Q: The target is small ribosomal subunit protein eS6 from Salarchaeum: MATFDVVVADPEAGESHQFEVDGQDANRFLGRELGDEVDGDAVGLTGYTVELTGGSDAAGRPMRSDVRGSGLADLLLEGGPGFNPSRDGERKRVSVRGREVSEDTAQLNVKITEYGEDSVDALLGEDEESE

The starting minibinder is: SRDKAEAIALLERHLGVEAEDVRSVVLTDHMIVALVRLGGEIEEFQFHPTGILILSESIDYDALSDEQKRRLEELEREALALHERWRRERR

Predicted structure:
């Protein structure tokens, strides 16, 4: 049985909501990939649509959309964020997770892409806008 | 909170955006995740404890100027320091 910490971003309101998802709702995420749209029912947002935008496992390895599957991969990065080479051609070896949600996933990030009729506050019952 | 306000300030300074453009910032045990309006689009930034910054797919990192890349590196460094402090202070 999977359990995820989920961050739901509401870009129109400029807010985010953080809560734990388990049971049947968590099962709706298993096997989905970064970039997939998921029925908002999985996060208590009936009538909404959310998009998977990111995540990580419990050890802090980020999910990468360019890595297939849900397993670990070592990437050799030549440059980019998180890497400041001390000389030309230096590369950094990093461990990442594939793009597919699995029971190894600890956090999922989603954002609302289609809004339903009821407000987010009404559907969630409590505003978990913690900062 | 102090930590959310500090994260917003880092994003404003290093990305050259206004506070209103920072649409969301959440600090969790796993990362800092932010949504920022850049050029009319909402872009996601993830700052992972492993030192990896994940950018929205709509951002082409290789097309960024050297100065833009330098700003992102500095932003990542400061965001990771903030996140480490946040995590330690929660105990």
């Amino acid at each position: 049985m999977a359990t995820f910490d989920v961050v739901v971003a509401d870009p129109e309101a400029g807010e985010s909501h953080q809560f734990e998802v388990d049971g049947q709702d968590a099962n709706r995420f298993l096997g989905r990939e970064l970039g997939d749209e998921v029925d908002g029912d999985a996060v208590g947002l009936t009538g909404y649509t959310v998009e998977l935008t990111g995540g990580s496992d419990a050890a802090g390895r980020p999910m990468r959309s360019d890595v297939r599957g849900s397993g670990l991969a070592d990437l050799l990065l030549e440059g980019g964020p998180g890497f400041n080479p001390s000389r030309d051609g230096e590369r950094k070896r990093v461990s990442v997770r594939g793009r597919e949600v699995s029971e190894d996933t600890a956090q999922l990030n989603v954002k609302i892409t289609e809004y339903g009729e009821d407000s987010v506050d009404a559907l969630l019952g409590e505003d978990e806008e913690s900062e | 909170s102090r930590d959310k306000a500090e994260a917003i300030a880092l994003l404003e300074r290093h990305l050259g955006v206004e506070a209103e453009d920072v649409r969301s910032v959440v600090l969790t045990d796993h990362m800092i995740v932010a949504l920022v309006r850049l050029g009319g689009e909402i872009e996601e930034f993830q700052f992972h404890p492993t030192g990896i910054l994940i950018l929205s797919e709509s951002i082409d990192y290789d097309a960024l100027s050297d100065e833009q890349k330098r700003r992102l590196e500095e932003l990542e460094r400061e965001a990771l320091a903030l996140h480490e402090r946040w995590r330690r202070e929660r105990r």

A: None of these binders has been made or tested, so all structures and binding effects are predictions.

Q: What happens with T28→E/E73→D/E76→M in the binder?

A: T28 hydrogen-bonds to target Q107, E73 rests against target N84, and E76 grazes target G82 and F83. The design underperforms the start by a wide margin in silico. No reliable binding pose emerges, so the cause is uncertain, though glutamate may be too long for threonine's place.

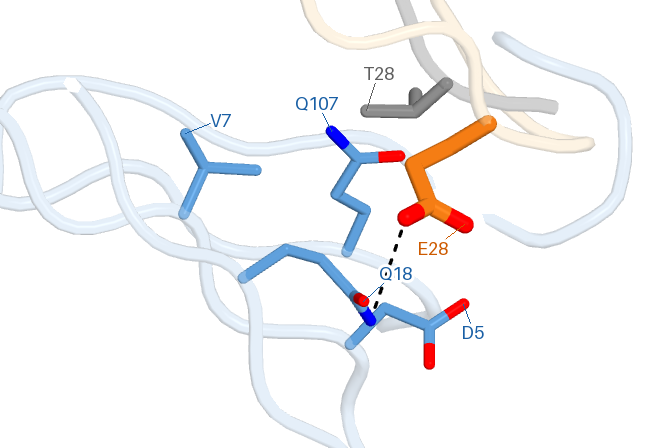
T28→E near target V7, Q18 and Q107, with the old side chain gray, the new one orange and target residues blue. The close-ups each come from a single predicted structure, whose polar contacts are dashed; the text goes by what most predictions agree on, which may be fewer bonds.

Q: Again from the start, what about E44→Q/Q46→W/E57→G?

A: E44 hydrogen-bonds to target T53, Q46 to that residue's backbone, and E57 to target S65. In silico, this greatly underperforms the start. Q44 keeps its bond, W46 lies against target T53, G54 and N109, and G57 loses contact. The added bulk apparently cannot replace the lost hydrogen bonds.

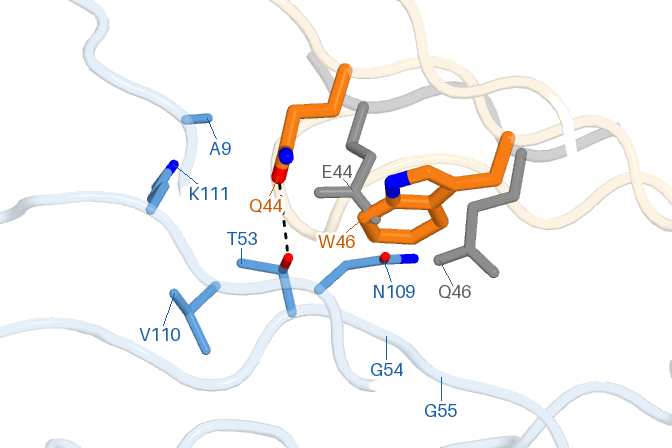
E44→Q/Q46→W beside target T53, G54 and N109.

Q: And S24→A/E73→Y?

A: S24 hydrogen-bonds to target S16, while E73 meets target N84. The result is about level with the start in silico and is not kept. A24 loses the bond, Y73 still meets target N84, and binder G51 gains a backbone hydrogen bond to target K92, perhaps compensating.

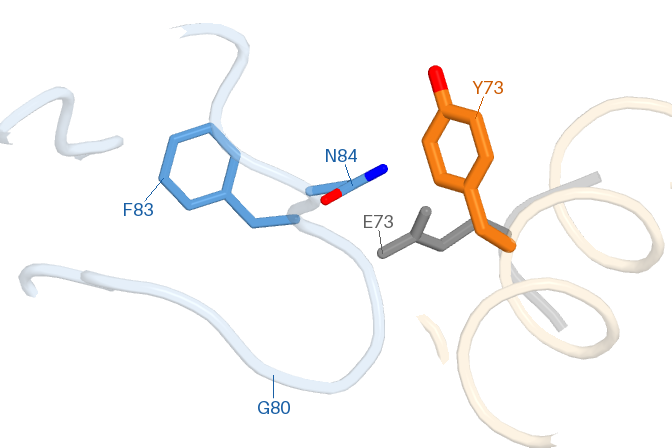
E73→Y near target G80, F83 and N84.

Q: How does M31→F/G51→D/Y61→W fare?

A: M31 touches target G55 and Q107, G51 skims target G82 and K92, and Y61 covers target G80 and P81. This design heavily underperforms the start in silico, with no dependable pose. Every replacement is larger, so crowding is possible, but none can be singled out.

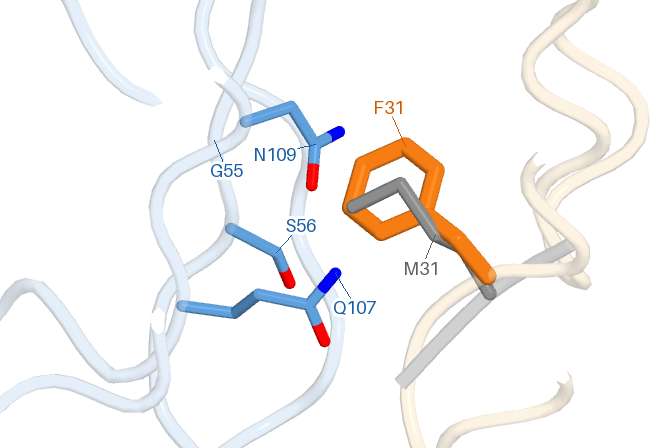
M31→F beside target G55, Q107 and N109.

Q: What comes of H30→Y/H48→F/P49→A?

A: Loop residue H30 touches target Q107, H48 on the third strand touches target P62, and P49 has no lasting contact. The combination outperforms the start in silico and becomes the best design so far. Y30 spreads across target S56, A58, A106 and Q107, and F48 across target S56, G60 and P62. Larger, less polar rings probably cover these mostly small residues better, although no change is isolated.

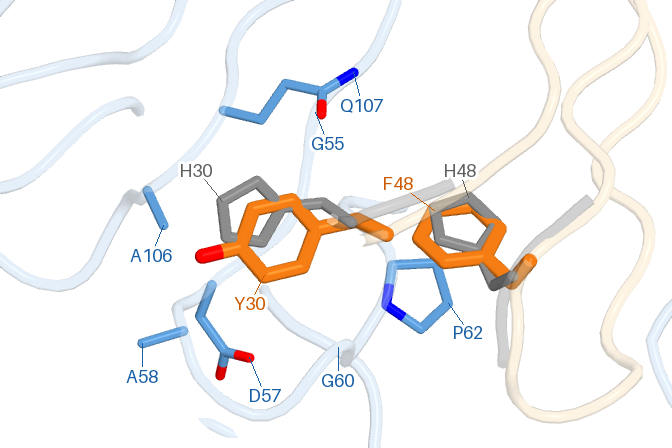
H30→Y/H48→F among target A58, G60, P62, A106 and Q107.

Q: Building on that, what about R23→I/L27→W/E44→K?

A: R23 hydrogen-bonds to the target backbone at P11, E12 and E15, L27 grazes target Q18, and E44 bonds to target T53. The design falls far behind, underperforming the best design so far in silico. I23 merely touches target G14, W27 adds little, and K44 retains its bond. Losing arginine's bonds may matter, as may binder Q46 releasing the target backbone.

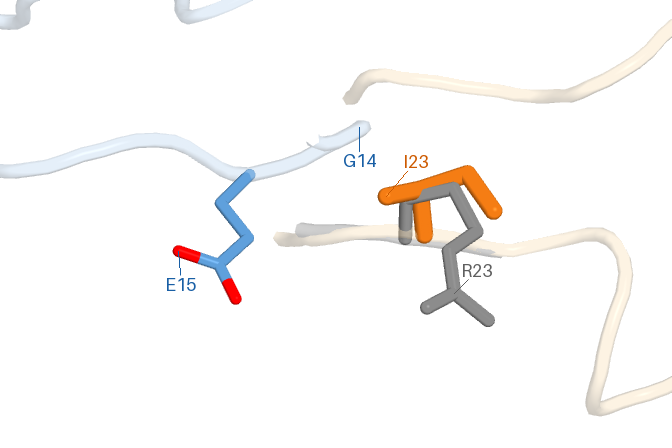
R23→I near target G14 and E15, with the old binder overlaid on the new pose.

Q: What does F48→Q/I52→Q/E57→A do?

A: F48 and I52 share target P62, I52 also reaches target G82 and V94, and E57 bonds to target S65. This underperforms the best design so far in silico. Both glutamines still touch target P62, and Q48 bonds to target G55's backbone, but the wider packing and position 57's bond disappear. The patch seems to prefer nonpolar cover.

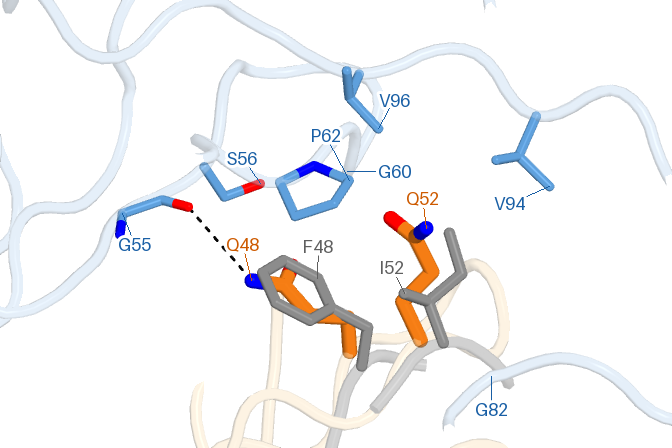
F48→Q/I52→Q around target G55, P62 and V94.

Q: And L53→Y/E57→L?

A: L53 pairs backbone to backbone with target G82, and E57 bonds to target S65. In silico, the pair underperforms the best design so far. Y53 keeps the pairing and adds contact with target P81, but L57 cannot make glutamate's hydrogen bond, and binder F48 leaves target G60. Those losses may outweigh the gain.

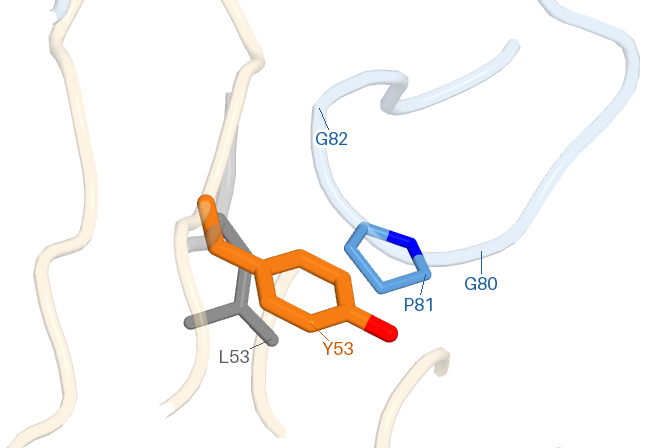
L53→Y alongside target G80, P81 and G82.

Q: How about I42→E/F48→Q/E76→I?

A: I42 brushes target K111, F48 covers target S56, G60 and P62, and E76 brushes target G82 and F83. The design markedly underperforms the best design so far in silico. I76 gains target P81 and G82, but E42 only grazes target P11, Q48 retains just target P62, and binder L35 leaves target A9. Removing the ring is again a plausible cost.

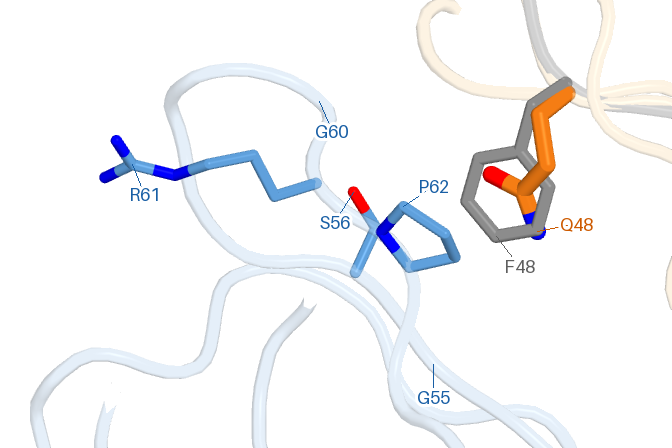
F48→Q near target S56, G60 and P62.

Q: What is predicted for Y30→E/M31→L?

A: Y30 spans target S56, A58, A106 and Q107, while M31 lightly touches the target around G55. Against the best design so far, this underperforms severely in silico. There is no trustworthy pose to interpret, but replacing a ring with a negative charge near target D5 and D57 could be unfavorable.

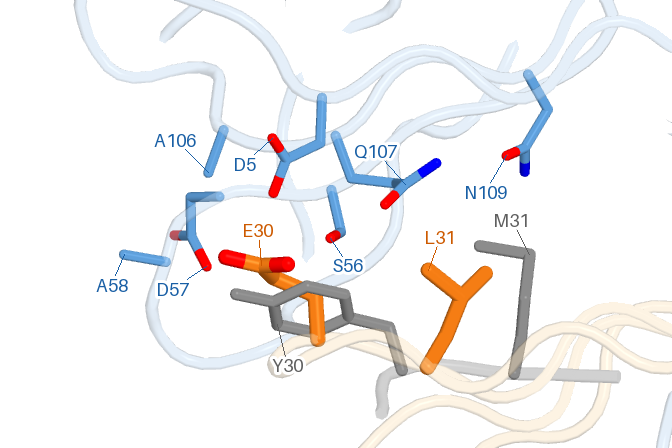
Y30→E/M31→L among target D5, D57, A58 and Q107.

Q: What about E44→M/I54→Q?

A: E44 hydrogen-bonds to target T53, and I54 leans on target P62. This outperforms the best design so far in silico and takes its place. The pose shifts: M44 lies against target N109, Q54 skims target P62, M63 and R64, and binder S24 bonds to target S16's backbone, while binder R23 loses bonds. Flexible, uncharged methionine may suit the face of the target's strands.

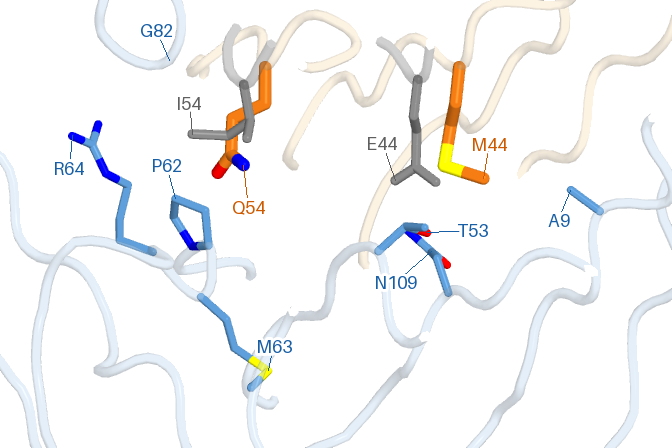
E44→M/I54→Q near target T53, P62, M63 and N109.

Q: From there, what does M44→E/A81→E give?

A: M44 touches target N109, and A81 has no stable contact. It underperforms the best design so far in silico. E44 regains its bond to target T53, but binder Q46 loses one to target N109, and binder S24 its new backbone bond. Since E81 also lacks steady contact, the likelier cause is the loss of methionine.

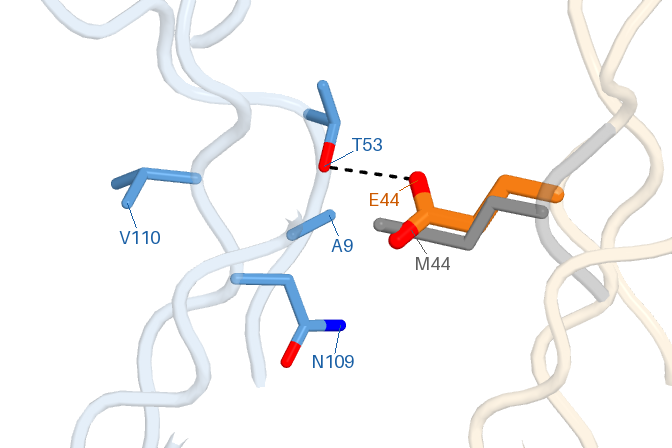
M44→E beside target A9, T53 and N109.

Q: And I42→S/Q46→S/L53→F?

A: I42 now rests on target P11, Q46 bonds to target N109, and L53 grazes target G82 and F83. In silico, this design underperforms the best design so far by a large margin. The binder shifts, with S46 keeping its bond, S42 hardly reaching the target and F53 finding no steady partner. Shortening the third strand's side chains may loosen the fit.

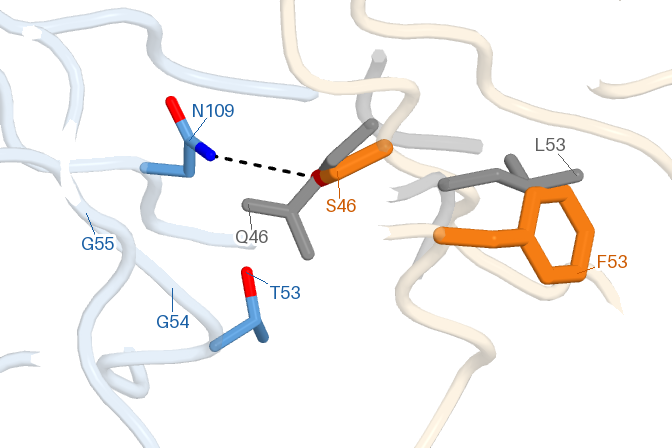
Q46→S/L53→F with target T53, G54, G55 and N109.

Q: How does E12→A/L27→F compare?

A: E12, on the first helix, has no regular contact, and L27 brushes target Q18. The design roughly matches the best design so far in silico and is not carried forward. A12 stays out of contact and F27 only skims target Q18 and E131, suggesting that both positions are peripheral.

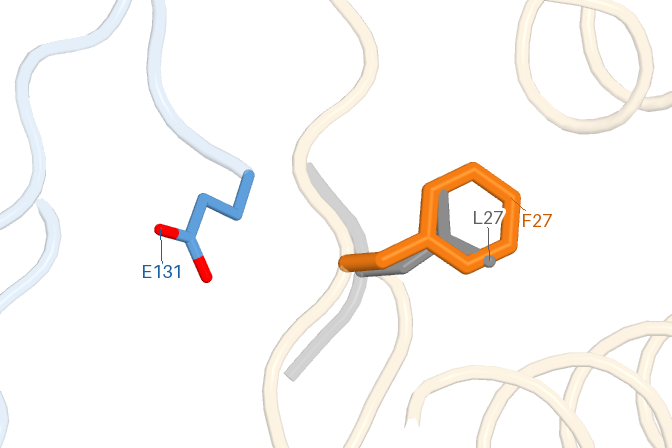
L27→F near target E131.

Q: What happens with T28→S/E76→H?

A: T28 both bonds to and presses against target Q107, while E76 now lacks steady contact. These changes underperform the best design so far in silico. S28 keeps the bond but loses the packing, H76 meets target G82, and binder I42 leaves target P11. Threonine's methyl group may help seat the first strand.

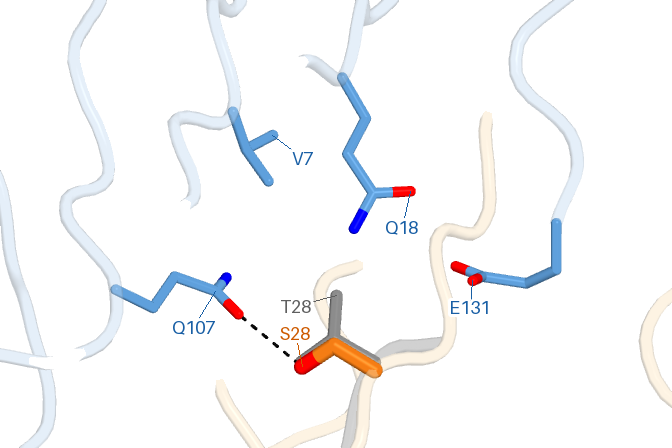
T28→S beside target V7, Q18 and Q107.

Q: What about Y30→P/I52→N?

A: Y30 covers target A58, A106 and Q107, and I52 covers target P62 and V94. Compared with the best design so far, the result underperforms in silico. P30 retains only target Q107, and polar N52 scarcely touches its neighbors. Both changes probably give up useful buried surface.

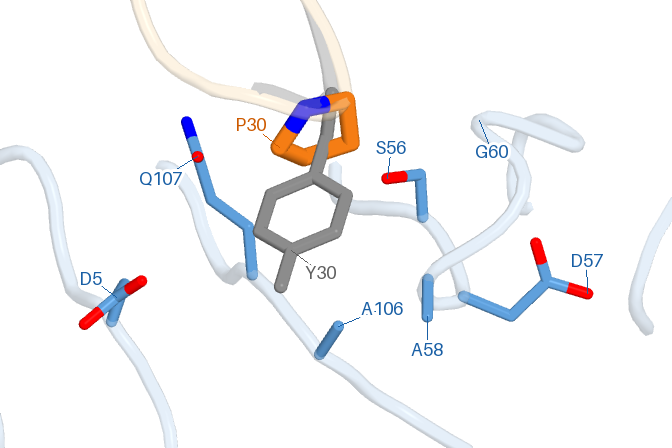
Y30→P near target A58, A106 and Q107.

Q: And L27→F/D29→P/E73→A?

A: L27 grazes target Q18, D29 has no persistent contact, and E73 now grazes target R87. The trio outperforms the best design so far in silico and is carried forward. A73 settles against target N84 and binder F48 regains target G60, while F27 and P29 add no contacts. Proline might stiffen its loop and alanine favor its helix, but the contacts explain little.

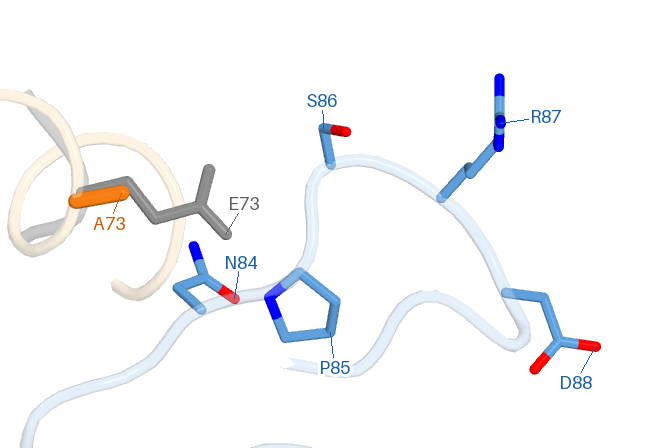
E73→A beside target N84 and R87.

Q: On that design, what does Y30→H/L35→A do?

A: Y30 sits against target A58, A106 and Q107, and L35 against target A9. In silico, it sharply underperforms the best design so far. H30 touches target A58 and G60 instead, A35 hardly reaches target A9, and binder M44 leaves target N109. The smaller side chains likely weaken packing in separate parts of the interface.

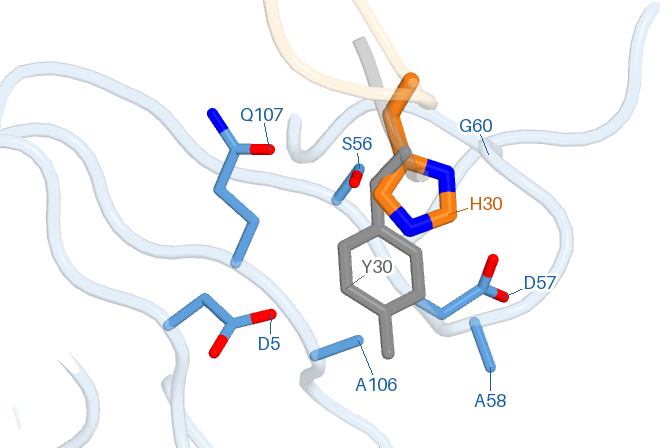
Y30→H among target A58, G60, A106 and Q107.

Q: Which design is best overall?

A: The one combining H30→Y/H48→F/P49→A, E44→M/I54→Q and L27→F/D29→P/E73→A far outperforms the start in silico, with a confidently predicted interface: SRDKAEAIALLERHLGVEAEDVRSVVFTPYMIVALVRLGGEIEMFQFFATGILQLSESIDYDALSDEQKRRLAELEREALALHERWRRERR

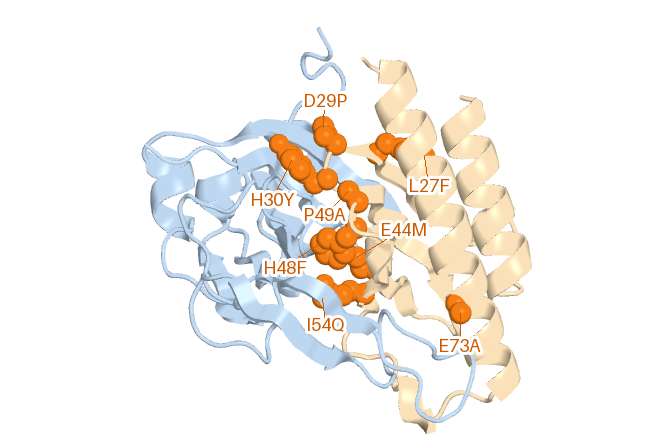
The final complex, with the target pale blue, the binder pale orange and side chains that differ from the start as orange spheres.

Q: What does this target want from a binder?

A: The predictions favor a largely nonpolar sheet with well-placed aromatic rings. Binder Y30 covers target A58, A106 and Q107, while F48 and I52 flank target P62. Binder L35, I42 and M44 extend the packing to target A9, P11 and N109, respectively, and L55 and Y61 meet target P81.

They also favor polar side chains of the appropriate reach: threonine at binder position 28 for target Q107, and glutamine at 46 for target N109 and the backbone of target T53. Binder T50, Q54 and the backbone of L53 add hydrogen bonds to the backbone of the target's loops.

The predictions argue against smaller or charged residues at binder position 30, polar ones at 48 and 52, and trimming 28, 35 or 42. Extra bulk at 31, 46, 53 or 61 also appears only in designs that underperform. Because the changes come in groups, each single-position preference remains an inference.